# Reading a nanobody interface on the kinase RsbW

The nanobody in this study covers a mostly helical surface of the bacterial serine-protein kinase RsbW, where nonpolar side chains lie among acidic and basic ones. What does such a surface ask of a binder?

Target sequence: MKNIKNKIDKKLTIKSSTANLSTVRNFIKSSALECGFDEETTGKIILAVDEACTNIIKHAYNYSPDGEILVNVKFYNKKFSIIITDNGSSFDSSLIPEPNLEEYLKQKKVGGLGMFLMRKLMDQIKYSHPAKGKNRVTLVKYLS

Starting nanobody sequence: QVQLQESGGGLVQPGGSLRLSCAASGFTLRFYLYYWVRQAPEKGLEWVSTIIIIVDIIYYKDSVKGRFTVSRDNAKNTLYLQMNSLKPEDAAQYYCATIDLFSKGKEYRGQGTQVTVSS

Structure prediction before any mutation:
């Protein structure tokens, strides 16, 4: 029988390199499974976090590997929250245009689907600026 | 390694039906985007339908909505394209293709299956 936790608060800091995304994926996987999410829902959370971190690496850090990304996972009262903070350049992910789906698929692109996927995979997405020079995205999934 | 094999093409009269299959061999299908495209002679590739398995969402090109239906059989790792009320303009070589949502890397595409619509 797996050890299911009712409450967690965990942190992971990575450098802003795509080489570190596997570390984030493993961190999210173990955290979500510990809270009682099934494999399918855990996969949804991992994919959404992966897209969020990729957006930060690309847009906030312009692929510079010297930035930092703090990933904080909190679970309480069936609410699984992933809080991702960077100190890169400010960008507004809500202003990234949704693709014209037909035209986009004709070009066989998948990169622009990230915001679409995040919105479909997670129950809540919130962007904020908790301090000067810091950007934050909070992703929420509820345990049903 | 992912490999795709289309089948089910053939000759039908206008108004007829065909069911295409896309058999996949490989790993977890849930983290892949799948799509159907078609190519008529001397024309470019035309997008037909997309399925995003992890979120169970299917998109169709407007001209095929209501006539074409995508479904899947997870036990057989197979996607289907049910094509009803076929028209001459649906005649084409049909391909299924897939892209890994995590790596966003190489597209995998089968060799295609021919659909011919003639009276």
């Amino acid at each position: 029988m797996k050890n299911i936790k009712n409450k967690i608060d965990k942190k992971l800091t990575i450098k802003s390199s795509t080489a570190n995304l596997s570390t984030v994926r493993n961190f999210i996987k173990s955290s979500a499974l510990e809270c009682g999410f099934d494999e399918e829902t855990t996969g949804k959370i991992i994919l959404a976090v992966d897209e969020a971190c990729t957006n930060i690496i690309k847009h906030a850090y312009n692929y510079s590997p010297d930035g930092e990304i703090l990933v904080n996972v909190k679970f309480y009262n069936k609410k699984f929250s992933i809080i991702i903070t960077d100190n890169g350049s400010s960008f507004d992910s809500s202003l990234i245009p949704e693709p014209n789906l037909e035209e986009y698929l004709k070009q066989k692109k998948v990169g622009g689907l990230g915001m679409f996927l995040m919105r479909k995979l997670m129950d809540q997405i919130k962007y904020s600026h908790p301090a000067k020079g810091k950007n934050r995205v909070t992703l929420v999934k509820y345990l049903s | 390694q992912v490999q795709l094999q289309e089948s089910g093409g053939g000759l039908v009269q206008p108004g007829g039906s065909l069911r295409l299959s896309c058999a996949a061999s490989g790993f977890t299908l849930r983290f892949y985007l799948y799509y159907w495209v078609r190519q008529a002679p001397e024309k470019g590739l035309e997008w037909v339908s997309t399925i995003i398995i992890i979120v169970d969402i299917i998109y169709y090109k407007d001209s095929v909505k209501g006539r074409f239906t995508v479904s899947r059989d997870n036990a057989k790792n197979t996607l289907y394209l049910q094509m009803n009320s076929l028209k001459p303009e649906d005649a084409a070589q049909y391909y299924c293709a897939t892209i890994d949502l995590f790596s966003k890397g190489k597209e995998y595409r089968g060799q295609g299956t021919q659909v011919t619509v003639s009276s």

All structures here are computed models, and the outcomes drawn from them are predictions, not measurements. Residues are numbered sequentially along each chain, not by an antibody scheme. Each round makes substitutions in the binder and is compared with the baseline, the best design so far, which changes only when a variant outranks it.

## Round 1: Y34T/Y35K/T50I

What happens when two CDR1 tyrosines become threonine and lysine, and a CDR2 threonine becomes isoleucine?

Prediction: Y34T/Y35K/T50I is predicted to improve binding and becomes the baseline. Binder T50 only grazes target L105, whereas I50 rests against it. Binder K35 gives up the tyrosine's contact with target K108, and position 34 has no lasting contact either way. Better nonpolar packing may contribute, but the three substitutions cannot be credited separately.

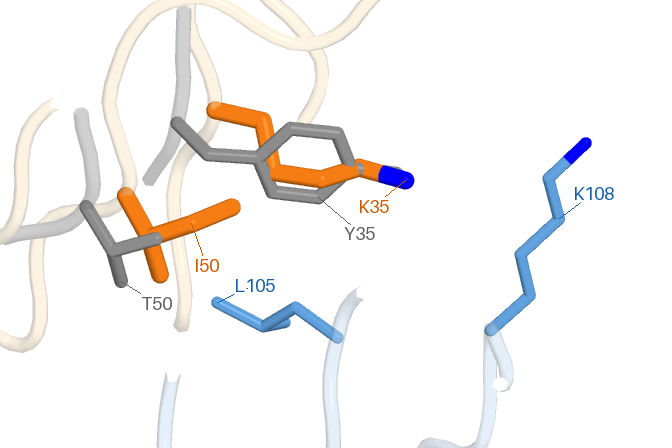
T50I and Y35K near target L105 and K108, with old side chains in gray, new ones in orange and target residues in blue. Each close-up shows one of several predicted models, with close polar atoms joined by dashes; only those that persist from model to model count as bonds in the text.

## Round 2: Y59L

How does leucine compare with tyrosine at this CDR2 position?

Prediction: Y59L is predicted to be tolerated, with no clear change, so the baseline keeps Y59. Both side chains meet target L101 and E102. Leucine also reaches target L105, and binder W47 picks up target K106, so added contacts need not mean a better design.

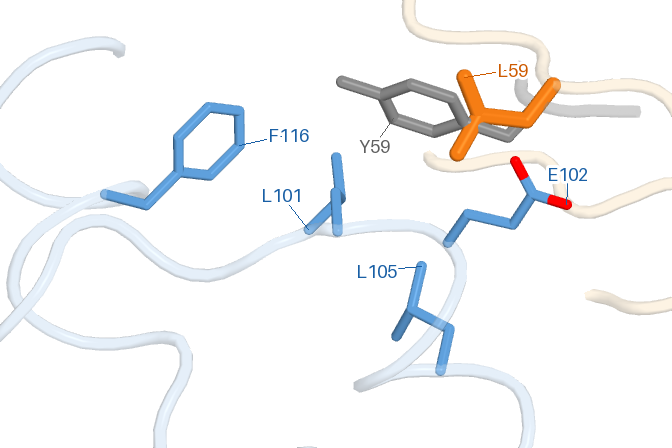
Y59L beside target L101, E102, L105 and F116.

## Round 3: F31L

What follows if a CDR1 phenylalanine becomes leucine?

Prediction: F31L is predicted to weaken binding and is set aside. Binder F31 lies against target G43, while leucine finds no consistent partner. Glycine leaves the helix backbone exposed, and a flat ring plausibly covers that spot better than a shorter, branched chain.

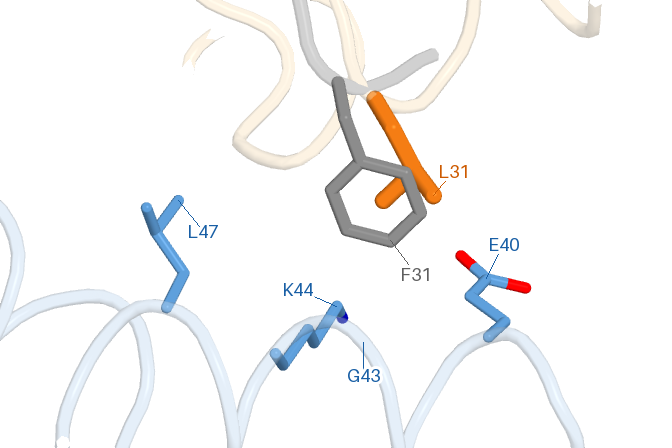
F31L beside target E40, G43, K44 and L47.

## Round 4: F31A

And if the same position carries only a methyl group?

Prediction: F31A is predicted to impair binding, so F31 stays. The contact with target G43 disappears again, and a new one between binder I54 and target L47 does not make up the difference. Alanine and leucine both seem to lack the ring's reach.

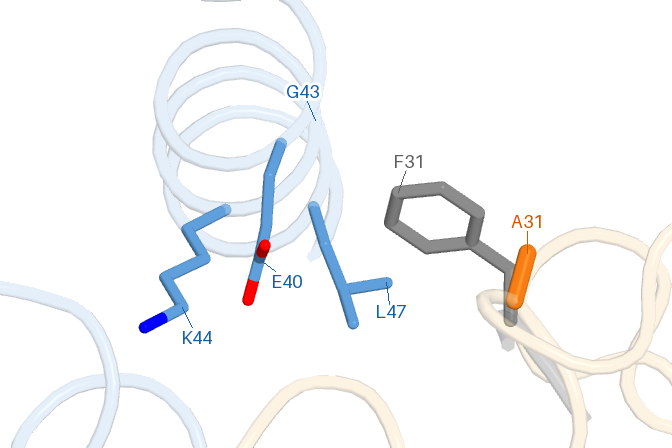
F31A with target E40, G43, K44 and L47.

## Round 5: V55L/K104R

What comes of two conservative substitutions, one in CDR2 and one in CDR3?

Prediction: V55L/K104R is predicted to be damaging and is not kept. Binder position 55 still touches target K120 and L121, and R104 preserves the salt bridge to target E51. Elsewhere, binder I54 loses target L121, while binder R30 gains a salt bridge to target E40. The larger side chains may disturb nearby packing, but the contacts give no clear cause.

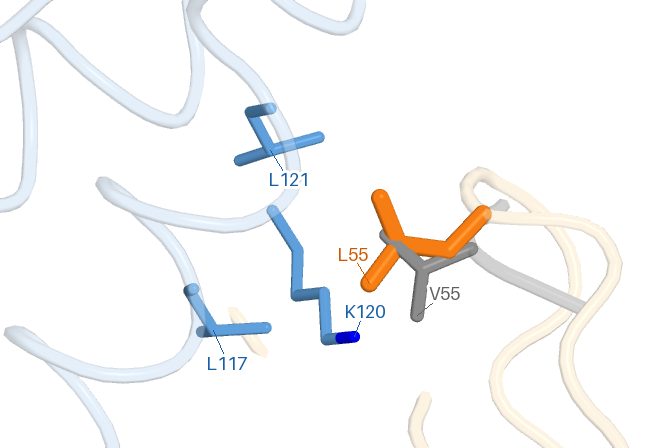
V55L near target L117, K120 and L121.

## Round 6: V55L/Y59I/F102M

How does V55L fare alongside an isoleucine in CDR2 and a methionine in CDR3?

Prediction: V55L/Y59I/F102M is predicted to weaken binding, leaving the baseline unchanged. Binder F102 spans target I46, L47 and D50, of which methionine retains only L47. Binder I59 keeps target L101 but loses E102, and binder L55 adds target F116. The changes at binder I54 and R30 recur from round 5. Thinner coverage at position 102 is a plausible cause, though not an isolated one.

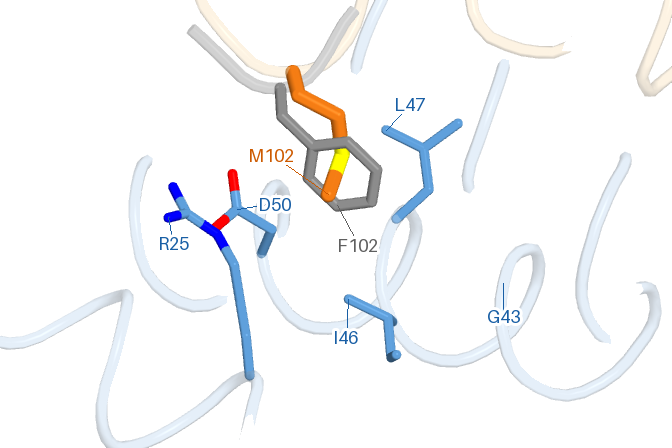
F102M among target R25, G43, I46, L47 and D50.

## Round 7: I52S/I57V

Suppose two CDR2 isoleucines shrink, one to serine and one to valine: what then?

Prediction: I52S/I57V is predicted to impair binding severely and is dropped. In the baseline, binder I52 lightly brushes target L113, F116 and L117, and binder I57 leans on target F116. The variant cannot be placed reliably, so its contacts are unknown. A hydroxyl may suit this nonpolar patch poorly, but this round alone cannot separate the two substitutions.

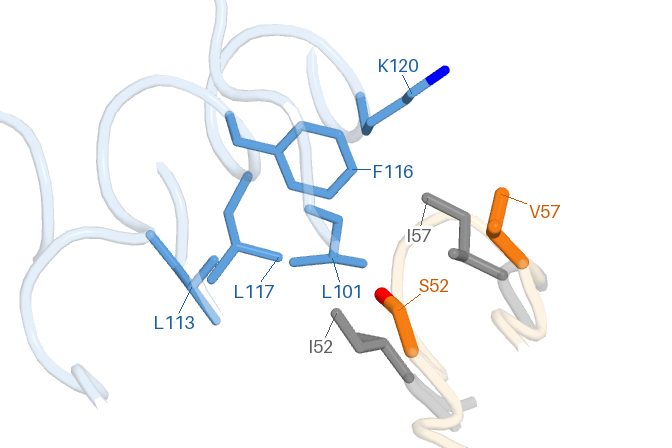
I52S and I57V, laid onto the baseline pose, with target L101, L113, F116, L117 and K120.

## Round 8: I54Y/F102K

What is the effect of adding a ring to CDR2 while trading one for a charge in CDR3?

Prediction: I54Y/F102K is predicted to be highly damaging, and the baseline stands. Beforehand, binder I54 contacts target K44 and L121, and binder F102 covers target I46, L47 and D50. Afterward, no trustworthy arrangement emerges. Lysine could in principle pair with the aspartate, but it is probably a poor cover for the nonpolar residues, and the tyrosine may add crowding.

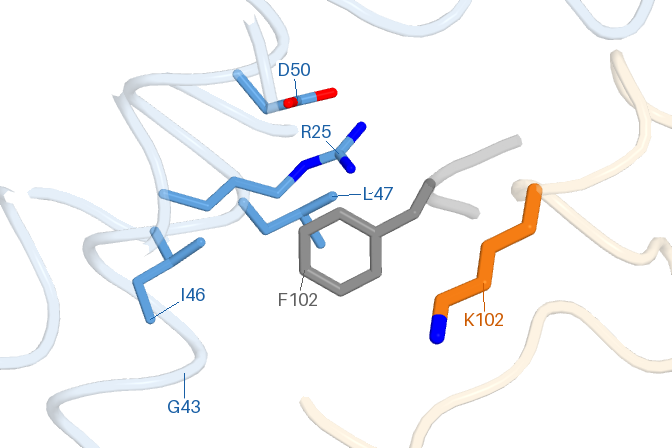
F102K, overlaid on the baseline pose, with target R25, G43, I46, L47 and D50.

## Round 9: I57V

What does this CDR2 valine do on its own?

Prediction: I57V is predicted to strengthen binding and joins the baseline. Isoleucine and valine both contact target F116, so the contacts do not explain the gain, although the smaller residue may fit more easily. The new baseline differs from the round 7 variant only at position 52, which points to I52S as the source of that loss.

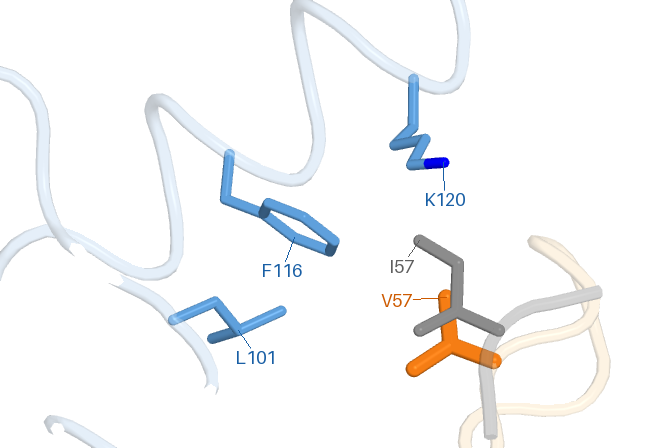
I57V beside target L101, F116 and K120.

## Round 10: L33F/L101M/F102Y

What if CDR1 gains a phenylalanine while CDR3 takes methionine and tyrosine?

Prediction: L33F/L101M/F102Y is predicted to weaken binding greatly and is discarded. In the baseline, binder L33 skims target L105, while binder L101 and F102 share target L47. The variant's position on the target is uncertain. Extra bulk or the added hydroxyl may upset a close fit, but no single substitution can be blamed.

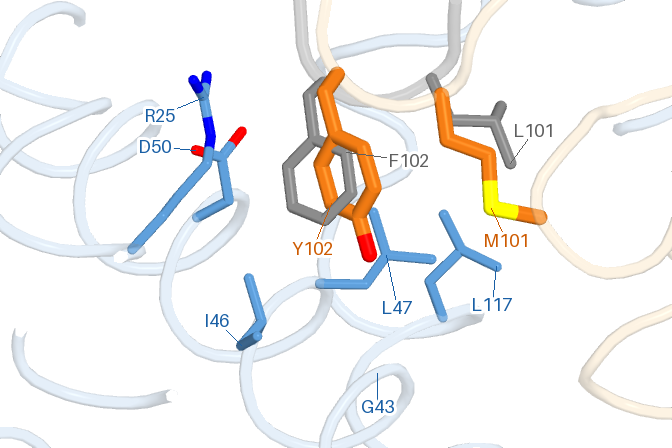
F102Y and L101M with target R25, G43, I46, L47, D50 and L117.

## Round 11: I50L/V57I/L101V

How does the design respond to exchanges among branched nonpolar residues in CDR2 and CDR3?

Prediction: I50L/V57I/L101V is predicted to impair binding sharply, so none of it is retained. Binder I50, V57 and L101 meet target L105, F116 and L47, respectively, but the variant yields no dependable complex to compare. V57I undoes the gain of round 9, and valine at 101 may be too short for its partner. Keeping residues nonpolar is evidently not enough.

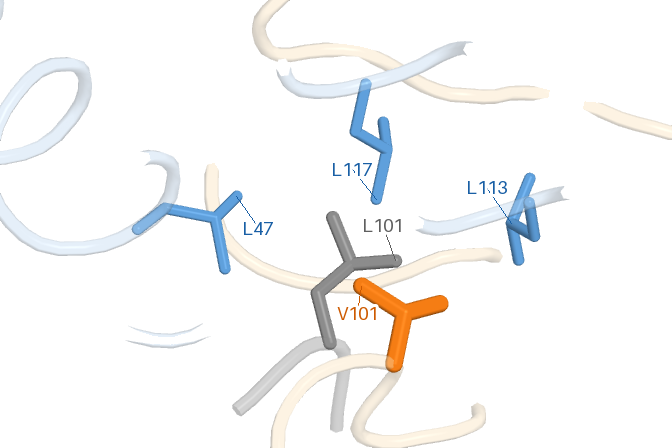
L101V, placed on the baseline pose, with target L47, L113 and L117.

## Round 12: F31L/V57L

Where do leucines in both CDR1 and CDR2 leave the design?

Prediction: F31L/V57L is predicted to be very damaging and is not carried forward. Binder L31 again lacks the contact with target G43, while binder L57 stays against target F116. The nanobody shifts, its W47 gaining target L105 and its I54 losing target E40. F31L is already unfavorable alone, and leucine's different shape at 57 may compound it.

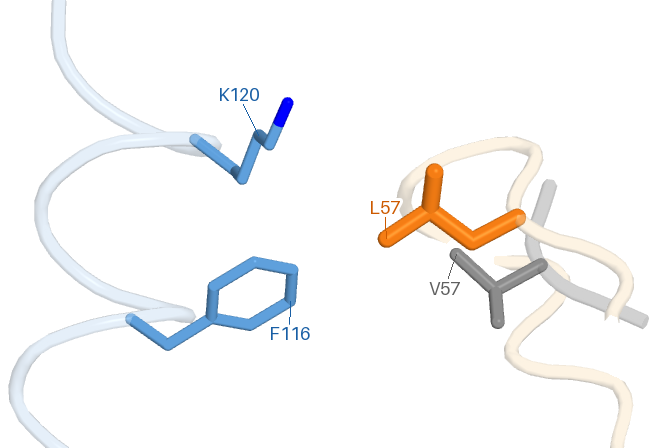
V57L next to target F116 and K120.

## Round 13: I50T

What happens when CDR2 position 50 returns to its starting threonine?

Prediction: I50T is predicted to be tolerated, ranking about level with the baseline, which keeps I50. Here threonine contacts target L105 as isoleucine does, and binder K104 gains a contact with target V110. This cautions against attributing the round 1 gain to T50I alone.

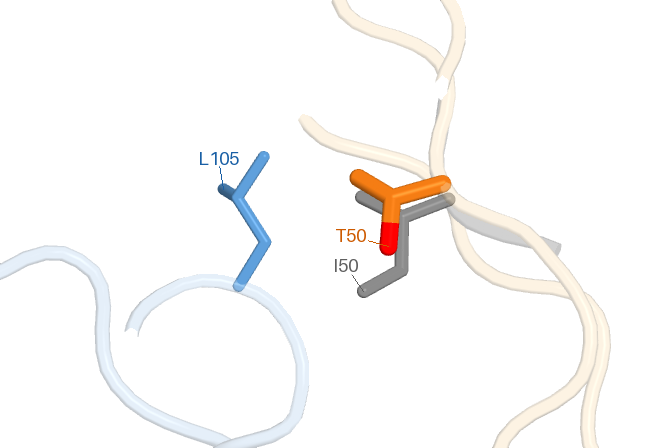
I50T next to target L105.

## Round 14: F102G

What does removing this CDR3 side chain altogether do?

Prediction: F102G is predicted to weaken binding drastically, and F102 remains. The ring that covers target I46, L47 and D50 is gone, and the model settles on no convincing placement. This single substitution shows the position's importance, probably through packing, although glycine may also loosen the loop.

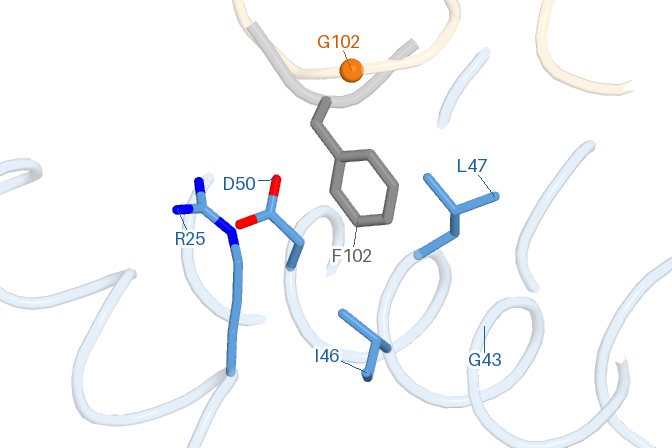
F102G with target R25, G43, I46, L47 and D50.

## Round 15: F31Y/I50T/I52S

How do three hydroxyl-bearing residues across CDR1 and CDR2 fare?

Prediction: F31Y/I50T/I52S is predicted to be severely damaging and is left behind. In the baseline, binder F31 meets target G43, binder I50 meets target L105, and binder I52 just reaches target L117. The variant's placement is too doubtful to read contacts from. Since I50T is tolerated alone, suspicion falls on I52S, as in round 7, with the role of F31Y unresolved.

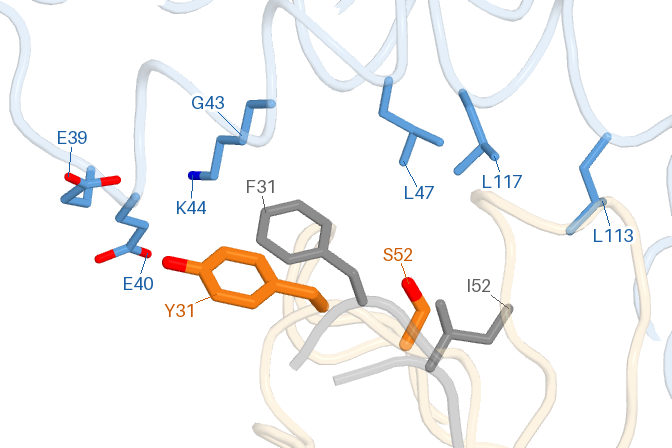
F31Y and I52S with target E39, E40, G43, K44, L47, L113 and L117.

## Round 16: S103D

What follows from giving a CDR3 serine's place to aspartate?

Prediction: S103D is predicted to be advantageous and enters the baseline. Neither residue holds a persistent contact with the target, so direct contacts offer no explanation. An effect on loop shape or longer-range electrostatics is possible.

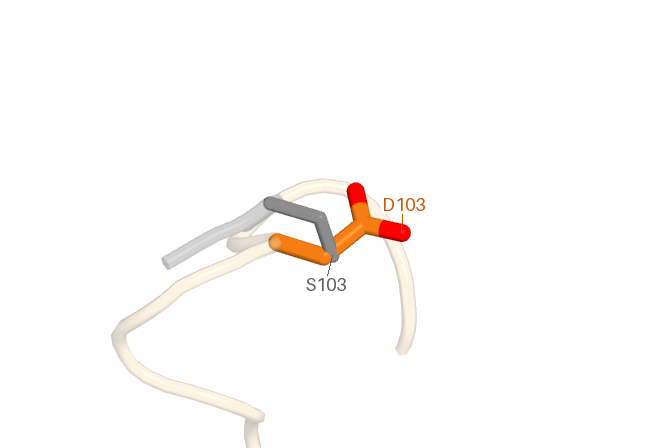
S103D on the binder, with no target residue near enough to be drawn.

## Round 17: I50M/G105D

What about methionine in CDR2 together with another aspartate in CDR3?

Prediction: I50M/G105D is predicted to improve binding, and both substitutions are carried forward. Binder M50 contacts target L105, as isoleucine does, while binder position 105 has no stable partner before or after. Methionine may mold itself better to the leucine, or replacing glycine may steady the loop, but the two effects are not separated.

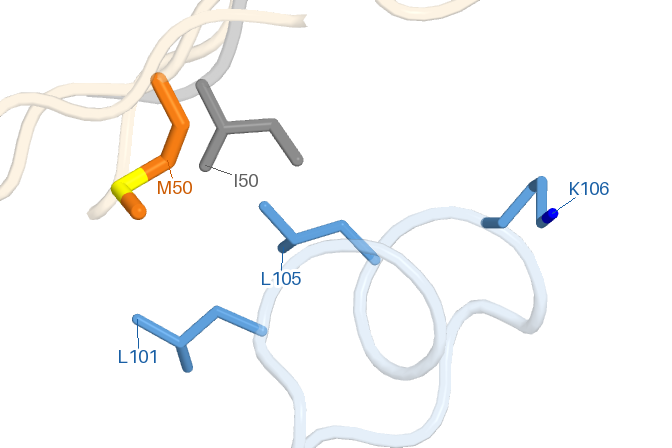
I50M near target L101, L105 and K106.

## Round 18: F102R

How does arginine, with its flat, charged tip, compare with phenylalanine in CDR3?

Prediction: F102R is predicted to impair binding greatly and is not adopted. In place of the ring's contacts with target I46, L47 and D50, arginine makes only glancing contact with L47 and forms no salt bridge to D50. Binder F31 also loses target L47, and binder I54 trades target E40 for L121. The site appears to favor a nonpolar ring despite its nearby acid.

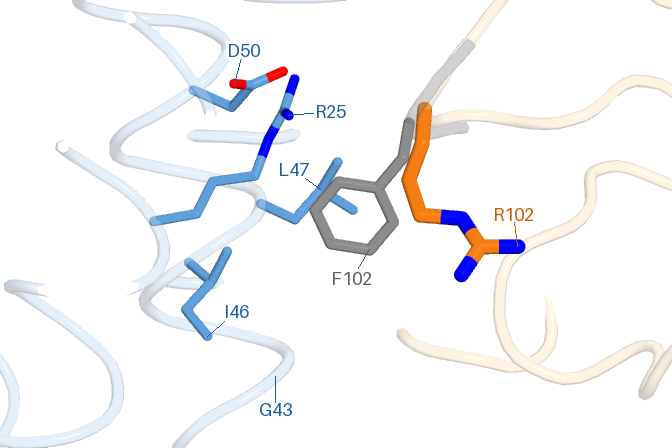
F102R among target R25, G43, I46, L47 and D50.

## What RsbW asks of a binder

The best design is the round 17 variant, which carries Y34T/Y35K/T50M/I57V/S103D/G105D and is predicted to bind far better than the start.

Final sequence: QVQLQESGGGLVQPGGSLRLSCAASGFTLRFYLTKWVRQAPEKGLEWVSMIIIIVDVIYYKDSVKGRFTVSRDNAKNTLYLQMNSLKPEDAAQYYCATIDLFDKDKEYRGQGTQVTVSS

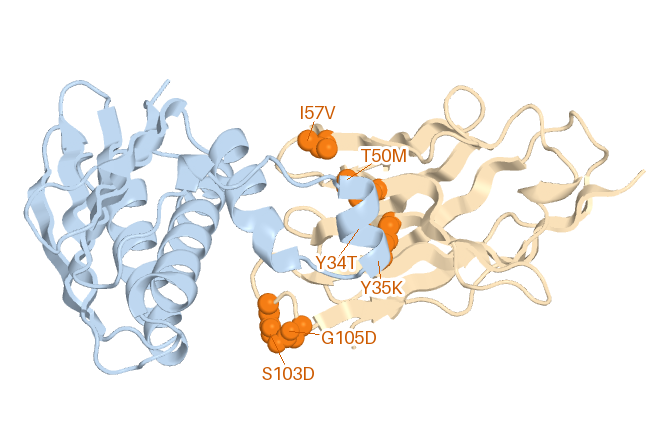
The whole final complex, with the target in pale blue, the binder in pale orange and side chains that differ from the start as orange spheres.

The predictions favor phenylalanine at two binder positions: F102 over target I46, L47 and D50, and F31 over target G43 and L47. Binder L101 joins them against target L47, though it is never varied alone.

In CDR2, they favor nonpolar side chains of particular sizes: I52 against target L117, V55 against target K120 and L121, and valine over isoleucine at 57 against target F116. Binder I54 lies along target E40 and K44. Positions 50 and 59 are more forgiving, with M50 meeting target L105 and Y59 meeting target E102 in the final model.

That model also has salt bridges from binder R30 to target E40 and from binder K104 to target E51. Aspartate is favored at binder position 103, and at 105 in company with M50, without steady target contact.

The predictions argue against shortening F31, making position 52 a serine, or replacing F102 with a tiny or positively charged residue. They also counsel care with several conservative substitutions at once, since shape seems to matter here as well as nonpolar character.